# Nanobody design against a betaproteobacterial glyoxalase

Target, glyoxalase from Betaproteobacteria: MLKNIDSVVFFVADIDAAAHWYADIFSATVQYENPKYAYIKTASVTVGFHPIDAKSSGGVGGTTVYWRVDDVSAVMDALIERGAQRQRGPYVTDLDETTAIVIDPFGCTLGLIS

Starting nanobody, numbered sequentially like the target: QVQLQESGGGLVQAGGSLRLSCAAAGRTSSIMTMGWFRQAPGKEREFVGTMLWVNGRAYYADSVKGRFIISRDNAKNTVYLQMNSLKPEDTAVYYCAANVLENGGPIQKKYWGQGTQVTVSS

The two are predicted to dock like this:
């Protein structure tokens, strides 16, 4: 039934600013499928950006995408310098992993794990 | 509830420079981004660059990186586009755009200026 994760889509008001913000972080190129859908390709998945609408309000919700990083605190500081805000952590979990969440400048959660 | 006014367009020779301005009026305290789009004849409007208002950091389309610089004057709610090393391909109507939080909620609305013509001759 379900196979691989194909993409992660963030619903935001300003898809252009969001796509370029993430592209800078990933050293990626912004591409457009059409005027209302921007995306970047990372090593593992496509990250897409779609305008919020009546069905998809965006923002903080029940799902967070976690990205593997080498140093959660260092990446968190770098993201905050780029306009993100701390939401959670850093914490060390019972499985001896460090995790954190920031809110990106467009209102979406962004998880970090090492 | 935000009005945008561009200025500074004109005719310039290839390799030259031009600076555009965009002043925001109205309920400007809720501006999240201000930036620039352009539309060449017969083409769709395309992103040029934008600035996050929270920290003043700018982001650019690949086609203009290294040549165009966005700056701002916070006191005047004005964003600038310094266009250097201009090419004939940069010829377009340049539009200022702002994304603004409306009605105190999470909903943002995009506002557009009326556009200013930039013509780069070879």
């Amino acid at each position: 039934m379900l196979k691989n994760i194909d993409s992660v889509v963030f619903f935001v008001a300003d898809i252009d600013a969001a796509a370029h913000w993430y592209a800078d972080i990933f050293s990626a190129t912004v591409q457009y499928e059409n005027p209302k859908y921007a995306y970047i390709k990372t090593a593992s998945v496509t990250v897409g950006f779609h305008p919020i609408d009546a069905k998809s309000s965006g923002g903080v919700g029940g799902t967070t995408v976690y990205w593997r990083v080498d140093d959660v605190s260092a990446v968190m500081d770098a993201l905050i310098e780029r306009g993100a805000q701390r939401q959670r952590g850093p914490y060390v979990t019972d499985l001896d992993e460090t995790t954190a969440i920031v809110i990106d400048p467009f209102g979406c959660t962004l998880g970090l794990i090492s | 509830q935000v009005q945008l006014q561009e200025s500074g367009g004109g005719l310039v020779q290839a390799g030259g420079s031009l600076r555009l301005s965009c002043a925001a009026a109205g309920r400007t305290s809720s501006i999240m981004t201000m930036g620039w789009f352009r539309q060449a004849p017969g083409k769709e409007r395309e992103f040029v660059g934008t600035m996050l208002w929270v920290n003043g950091r700018a982001y650019y389309a690949d086609s203009v990186k290294g040549r165009f610089i966005i700056s701002r004057d916070n006191a005047k709610n004005t964003v600038y586009l310094q266009m250097n090393s201009l090419k004939p391909e940069d010829t377009a109507v340049y539009y200022c755009a702002a994304n603004v939080l409306e009605n105190g909620g999470p909903i943002q609305k995009k506002y557009w200026g009326q556009g200013t013509q930039v013509t780069v001759s070879s």

All structures and effects described here are model predictions, and none has been checked by experiment.

## CDR1 and the CDR3 loop

Round 1 mutates the binder's methionine 32 to arginine and proline 106 to alanine. Met32 grazes target Pro105, while Pro106 has no steady partner. The result is a predicted gain, and this variant becomes the incumbent. Arg32 still only grazes Pro105, Ala106 brushes target Gly58 and Gly59, and binder Leu101 and Gln108 find new contacts. Removing the proline may let CDR3 settle differently, though neither mutation is tested alone.

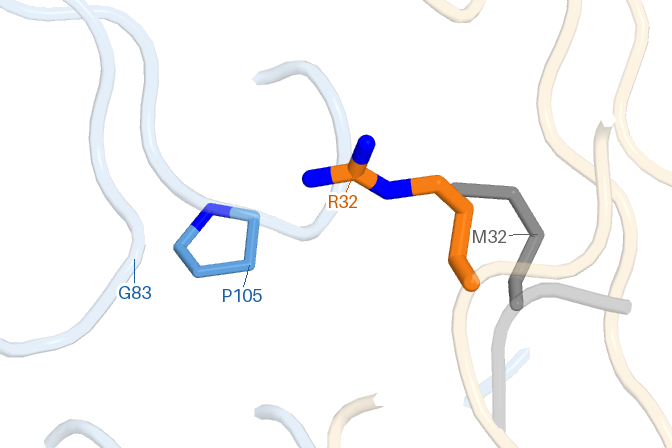
Methionine 32 (old side chain, gray) to arginine (new, orange), with target Gly83 and Pro105 in blue. In every panel, a dashed line is a polar contact in that particular model; the discussion ignores those that don't recur across predictions.

Round 2 changes threonine 50 to aspartate, glycine 104 to alanine and glutamine 108 to leucine. Thr50 rests on target Ala17, Gly104 skims the target's loops, and Gln108 hydrogen-bonds to the backbone of target Ala13 and Phe106. Predicted affinity is far lower. No reliable binding mode emerges, perhaps because leucine cannot make those bonds and aspartate puts charge against a nonpolar patch.

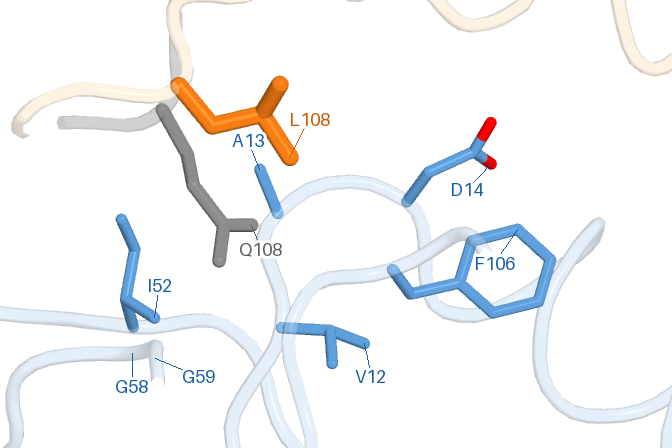
Glutamine 108 to leucine, overlaid on the earlier pose, near target Ala13, Ile52 and Phe106.

## CDR2 and its neighbours

Round 3 takes tyrosine 59 to leucine, glycine 104 to leucine and glycine 105 to aspartate. Tyr59 lies against target His20, Trp21 and Asp24, and both glycines lightly touch target Gly59 and Gly107. This brings a predicted loss. Leu59 only grazes target Ala17 and Trp21, and the CDR3 replacements hold no steady contact. Leucine probably covers this helix less well than a broad ring.

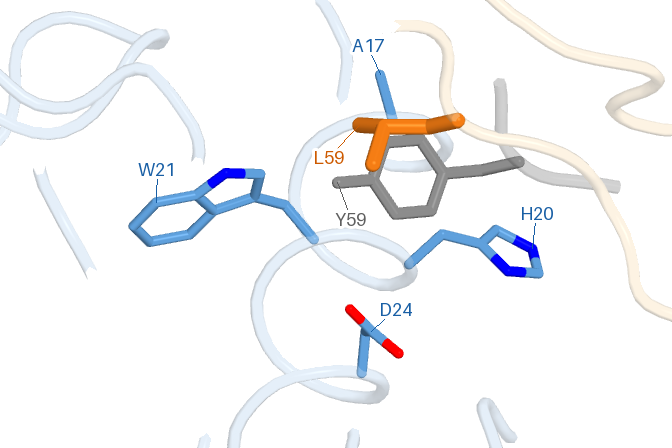
Tyrosine 59 to leucine, with target Ala17, His20, Trp21 and Asp24.

In round 4, the mutations are asparagine 55 to tyrosine, glutamine 108 to phenylalanine and lysine 110 to arginine. Asn55 bonds to the backbone of target Glu81 and Arg82, Gln108 to that of Ala13 and Phe106, and Lys110 brushes target Ala13 and Asp16. A large predicted loss follows. The placement is uncertain, plausibly because bulky rings replace amides suited to backbone bonding.

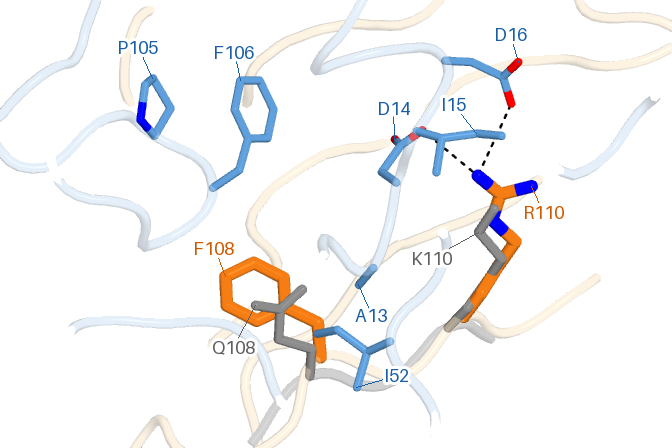
Glutamine 108 to phenylalanine and lysine 110 to arginine, near target Ala13, Asp16 and Phe106.

Round 5 switches arginine 32 to leucine and leucine 52 to arginine. Both old residues meet target Pro105, Leu52 more firmly. Predicted affinity falls steeply. The model finds no dependable complex; Arg52 would give up nonpolar packing and might be repelled by nearby target Arg82.

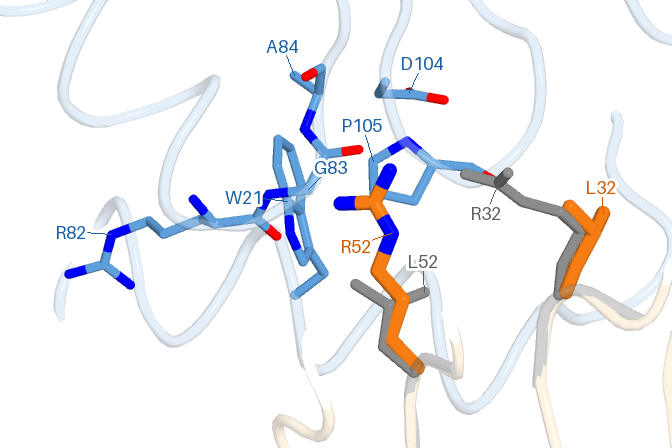
Leucine 52 to arginine and arginine 32 to leucine, overlaid on the earlier pose, near target Arg82 and Pro105.

Round 6 combines arginine 32 to valine, leucine 52 to glycine and valine 54 to proline. The first two touch target Pro105, and Val54 sits against target Gly83. The predicted loss is large, with no trustworthy pose. Glycine would leave a gap beside Pro105, and proline may distort CDR2.

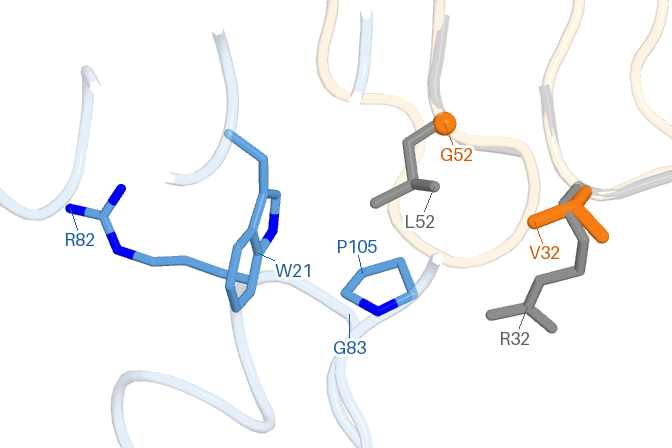
Leucine 52 to glycine and arginine 32 to valine, overlaid on the earlier pose, near target Gly83 and Pro105.

Round 7 tries arginine 32 to tyrosine, leucine 52 to methionine and glycine 105 to leucine. Arg32 and Leu52 adjoin target Pro105, while Gly105 skims target Gly58, Gly59 and Gly107. Predicted affinity is much lower, and the binding mode is unresolved. Methionine is a mild substitution, so crowding at the other two positions could contribute.

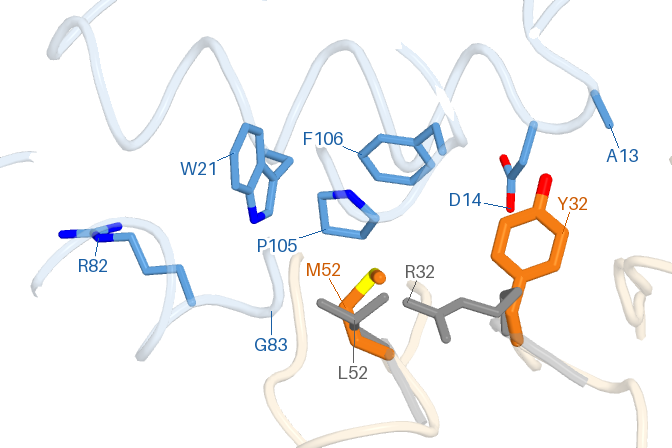
Leucine 52 to methionine and arginine 32 to tyrosine, near target Trp21, Arg82 and Pro105.

## Around target Asp14, Ala17 and Phe106

Round 8 mutates threonine 50 to phenylalanine, asparagine 99 to leucine and lysine 110 to leucine. Thr50 contacts target Ala17, Asn99 hydrogen-bonds to target Asp14, and Lys110 lightly touches target Ala13 and Asp16. The trio gives a large predicted gain and becomes the incumbent. Phe50 spans target Ala17 and Phe106, Leu99 also meets Phe106, and Leu110 lies against Asp14. Binder positions 33 and 99 both lose hydrogen bonds to Asp14, so burying nonpolar surface seems to outweigh those bonds. The credit belongs to the set.

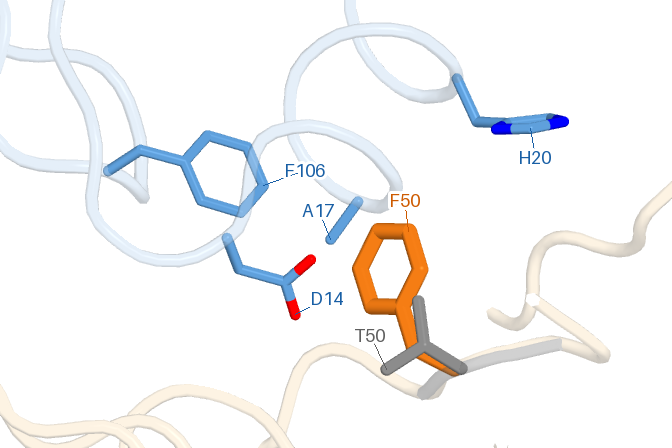
Threonine 50 to phenylalanine, with target Asp14, Ala17, His20 and Phe106.

## The CDR2 tip and CDR1

Round 9 changes threonine 33 to aspartate, valine 54 to leucine and asparagine 55 to valine. Thr33 brushes target Asp14 and Phe106, Val54 grazes target Gly83, and Asn55 bonds to the backbone of target Glu81. Predicted affinity drops sharply. No convincing pose remains, possibly because Asp33 repels Asp14 and valine's side chain cannot hydrogen-bond.

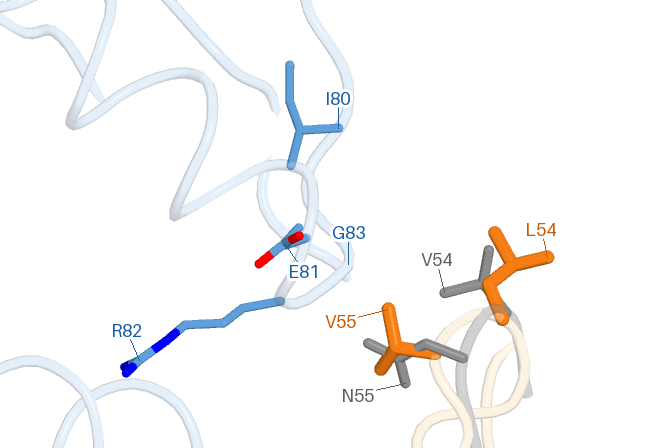
Asparagine 55 to valine and valine 54 to leucine, overlaid on the earlier pose, near target Glu81, Arg82 and Gly83.

Round 10 takes serine 30 to glycine, arginine 32 to methionine and methionine 34 to valine. Of these, only Arg32 reaches the target, grazing Pro105. There is a predicted gain, making this the incumbent. The restored Met32 now packs against Pro105, while Gly30 and Val34 have no steady partner. Binder Phe50 reaches target Trp21, Leu52 meets target Arg82, and Arg57 forms a salt bridge with target Asp24, although CDR3 sheds some contacts. Since methionine only grazed Pro105 at the start, a subtle repositioning may matter more than that residue alone.

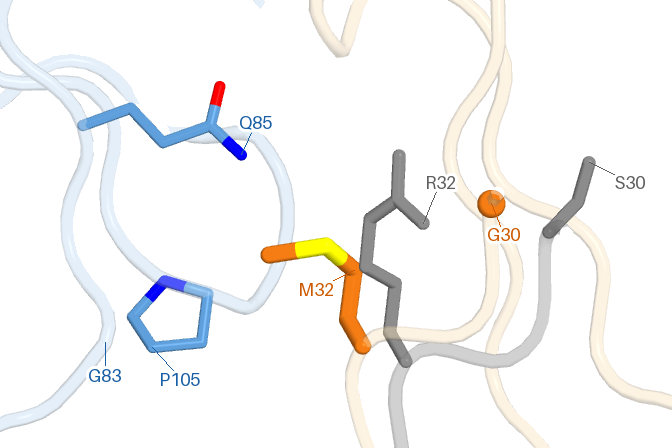
Arginine 32 to methionine and serine 30 to glycine, with target Gly83, Gln85 and Pro105.

## The target's His20 helix and Phe106 loop

Round 11 brings methionine 32 to valine, tyrosine 59 to glycine and leucine 101 to phenylalanine. Met32 contacts target Pro105, Tyr59 covers target His20, Trp21 and Asp24, and Leu101 lies on target Phe106 and Gly107. The outcome is a large predicted loss without a credible pose. Stripping away the ring at 59 is a likely contributor.

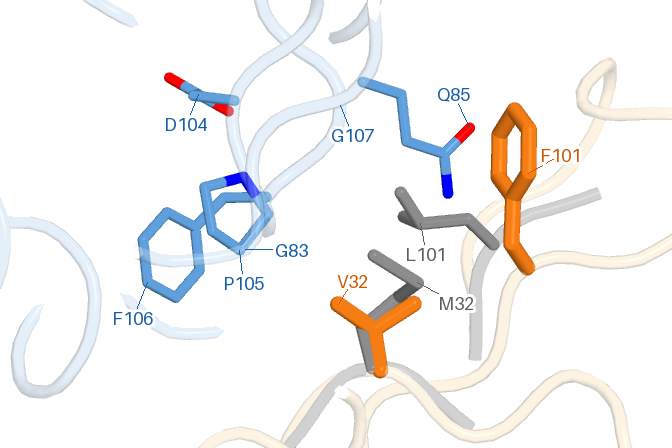
Leucine 101 to phenylalanine and methionine 32 to valine, overlaid on the earlier pose, near target Pro105, Phe106 and Gly107.

Round 12 mutates phenylalanine 50 to tyrosine and tyrosine 59 to tryptophan. Phe50 touches target Ala17, Trp21 and Phe106, while Tyr59 touches His20, Trp21 and Asp24. Predicted affinity is far lower. Tyr50 adds a hydrogen bond to the Ala17 backbone but no longer packs on Trp21, and Trp59 loses His20. Shape appears to matter here, beyond simply having aromatic rings.

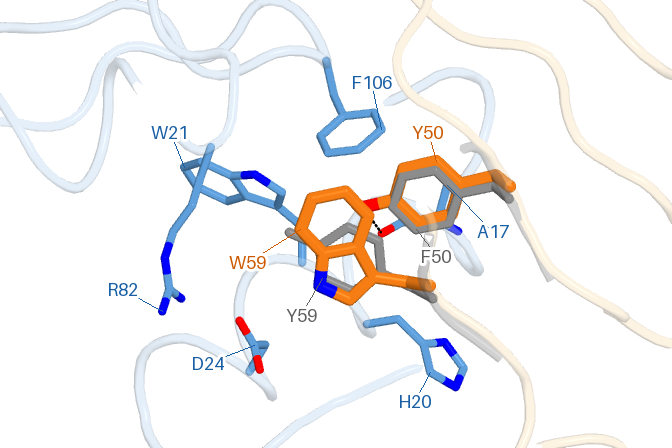
Phenylalanine 50 to tyrosine and tyrosine 59 to tryptophan, with target Ala17, His20, Trp21 and Phe106.

Round 13 returns methionine 32 to arginine and phenylalanine 50 to threonine, altering the contacts with target Pro105 and with Ala17, Trp21 and Phe106, respectively. A large predicted loss results, and the pose is uncertain. Arg32 was present in the round 8 gain, which points toward the missing ring.

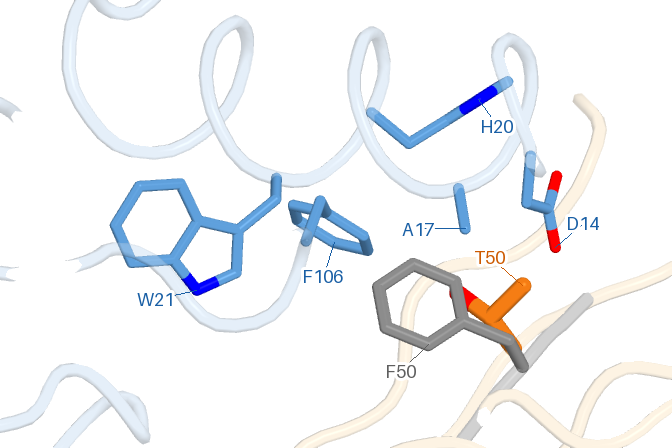
Phenylalanine 50 to threonine, overlaid on the earlier pose, near target Ala17, Trp21 and Phe106.

Round 14 changes threonine 33 to isoleucine, glycine 105 to aspartate and alanine 106 to threonine. Thr33 grazes target Phe106, and the other two skim the target loop around Gly59 and Val60. Predicted affinity declines steeply. Ile33 and Asp105 make only light contacts, Thr106 makes no steady one, and binder Gln108 gains a bond to the backbone of target Phe11. These contacts do not explain so large a loss.

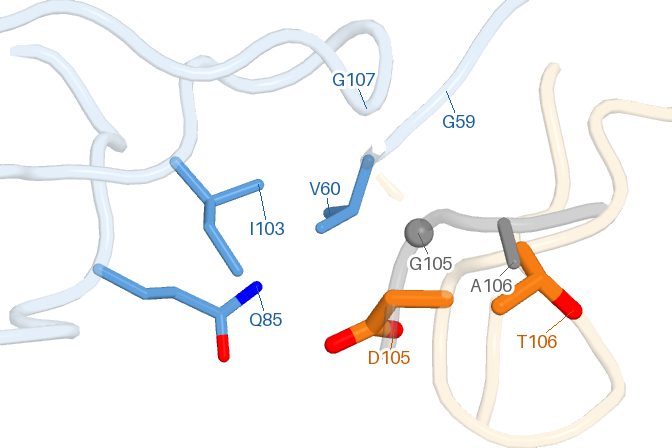
Glycine 105 to aspartate and alanine 106 to threonine, with target Gly59, Val60, Gln85 and Ile103.

Round 15 tries arginine 57 to tyrosine, tyrosine 59 to phenylalanine and alanine 106 to glycine. Arg57 pairs with target Asp24 and lies against Arg82 despite their like charges. Tyr59 covers target His20, Trp21 and Asp24, and Ala106 brushes the target's Gly58 loop. Predicted affinity is lower. Phe59 keeps the tyrosine's partners and Gly106 still grazes Gly58, but Tyr57 has no steady contact and binder Phe50 loses Trp21. The missing salt bridge is a plausible cause.

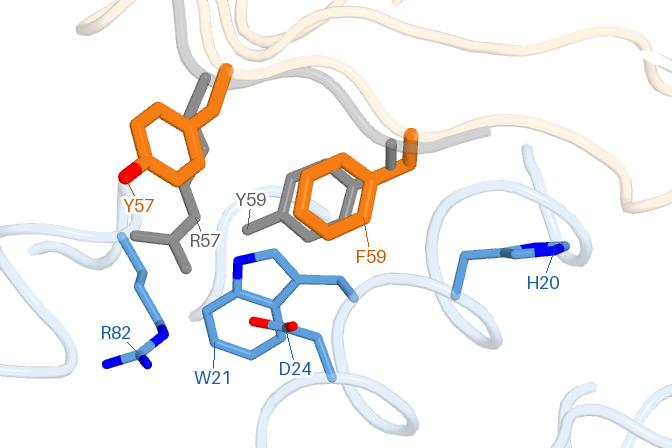
Tyrosine 59 to phenylalanine and arginine 57 to tyrosine, with target His20, Trp21, Asp24 and Arg82.

Round 16 combines valine 34 to methionine, phenylalanine 50 to threonine and leucine 110 to methionine. Val34 has no steady partner, Phe50 spans target Ala17, Trp21 and Phe106, and Leu110 rests on target Ala13 and Asp14. The predicted loss is large. Met34 stays off the target and Met110 keeps the leucine's contacts, but Thr50 reaches only Ala17. Binder Thr33 regains its bond to Asp14, which apparently cannot offset the lost packing.

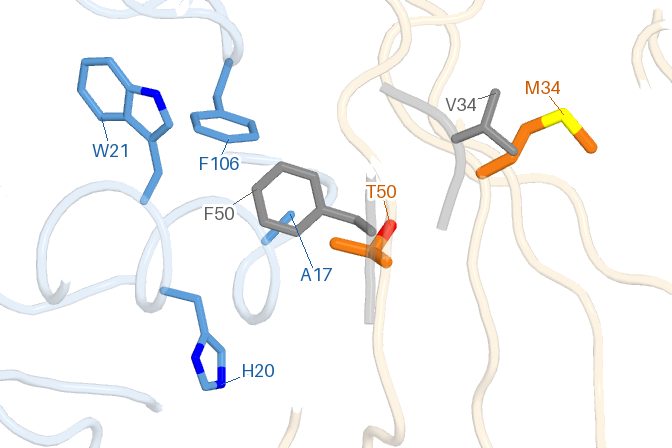
Phenylalanine 50 to threonine and valine 34 to methionine, with target Ala17, Trp21 and Phe106.

Round 17 takes phenylalanine 50 to histidine, leucine 101 to isoleucine and alanine 106 to glycine. Phe50 and Leu101 both press on target Phe106, while Ala106 skims the target's Gly58 loop. Predicted affinity is much lower, with no settled binding mode. Histidine's smaller, polar ring may suit the nonpolar patch poorly.

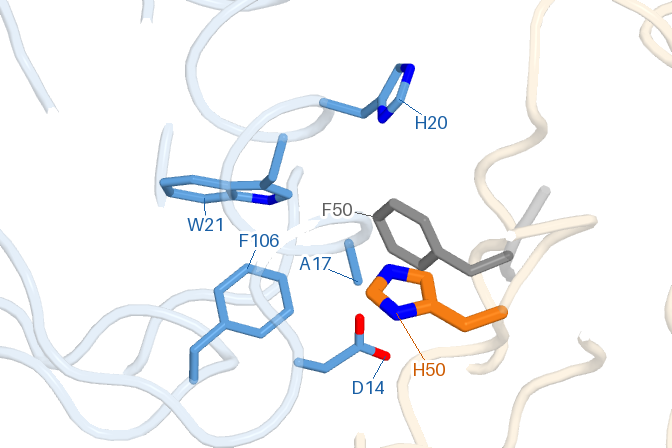
Phenylalanine 50 to histidine, near target Ala17, Trp21 and Phe106.

Round 18 pairs phenylalanine 50 to threonine with leucine 110 to tyrosine. Phe50 contacts target Ala17, Trp21 and Phe106, and Leu110 contacts target Ala13 and Asp14. This gives a large predicted loss and no reliable pose. Threonine presumably underfills the patch again, though Tyr110 may also contribute.

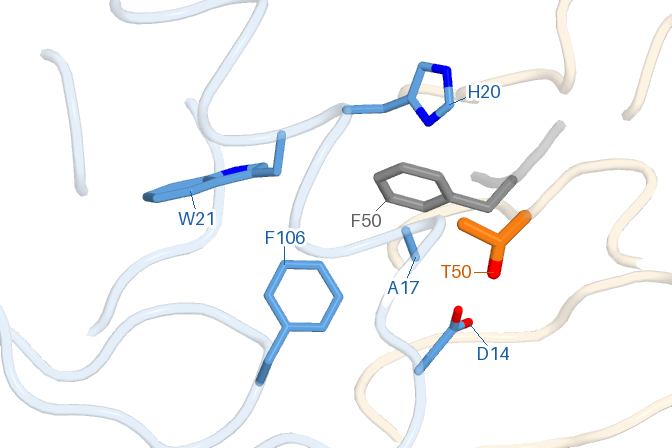
Phenylalanine 50 to threonine, near target Asp14, Ala17, Trp21 and Phe106.

## What the target wants

The round 10 incumbent is the best design, with a confidently modelled interface and far higher predicted affinity than the start. It carries Ala106 from round 1, Phe50, Leu99 and Leu110 from round 8, and Gly30 and Val34 from round 10.

Final sequence: QVQLQESGGGLVQAGGSLRLSCAAAGRTSGIMTVGWFRQAPGKEREFVGFMLWVNGRAYYADSVKGRFIISRDNAKNTVYLQMNSLKPEDTAVYYCAALVLENGGAIQKLYWGQGTQVTVSS

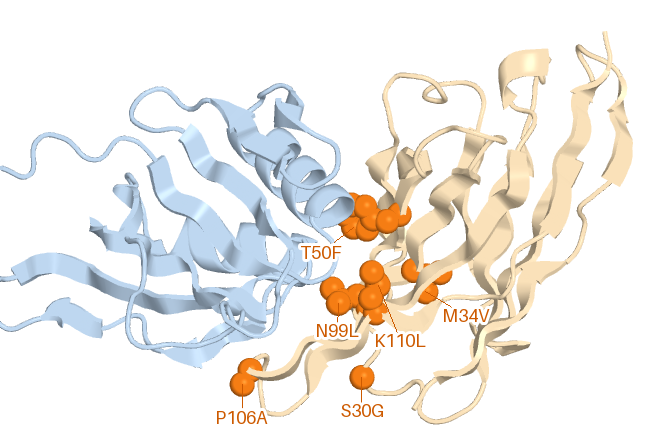
The final complex, with the target pale blue, the binder pale orange and side chains that differ from the start as orange spheres.

The predictions favor a nonpolar core, with phenylalanine at binder position 50 across target Ala17, Trp21 and Phe106. Leucines at 99 and 101 also cover Phe106, and Leu110 rests on target Ala13 and Asp14. Binder Met32 and Leu52 meet target Pro105, Tyr59 lies along the His20 helix, and the untested framework residues Phe37 and Phe47 pack against target Asp16.

Around that core, the predictions favor keeping binder Arg57 for target Asp24, and the amides of Asn55 and Gln108 for the target's backbone. They disfavor smaller or more polar residues at 50, loss of the ring at 59, replacement of Leu52, and side chains on the CDR3 glycines 104 and 105. Every round changes several residues, so each of these preferences is inferred from combinations.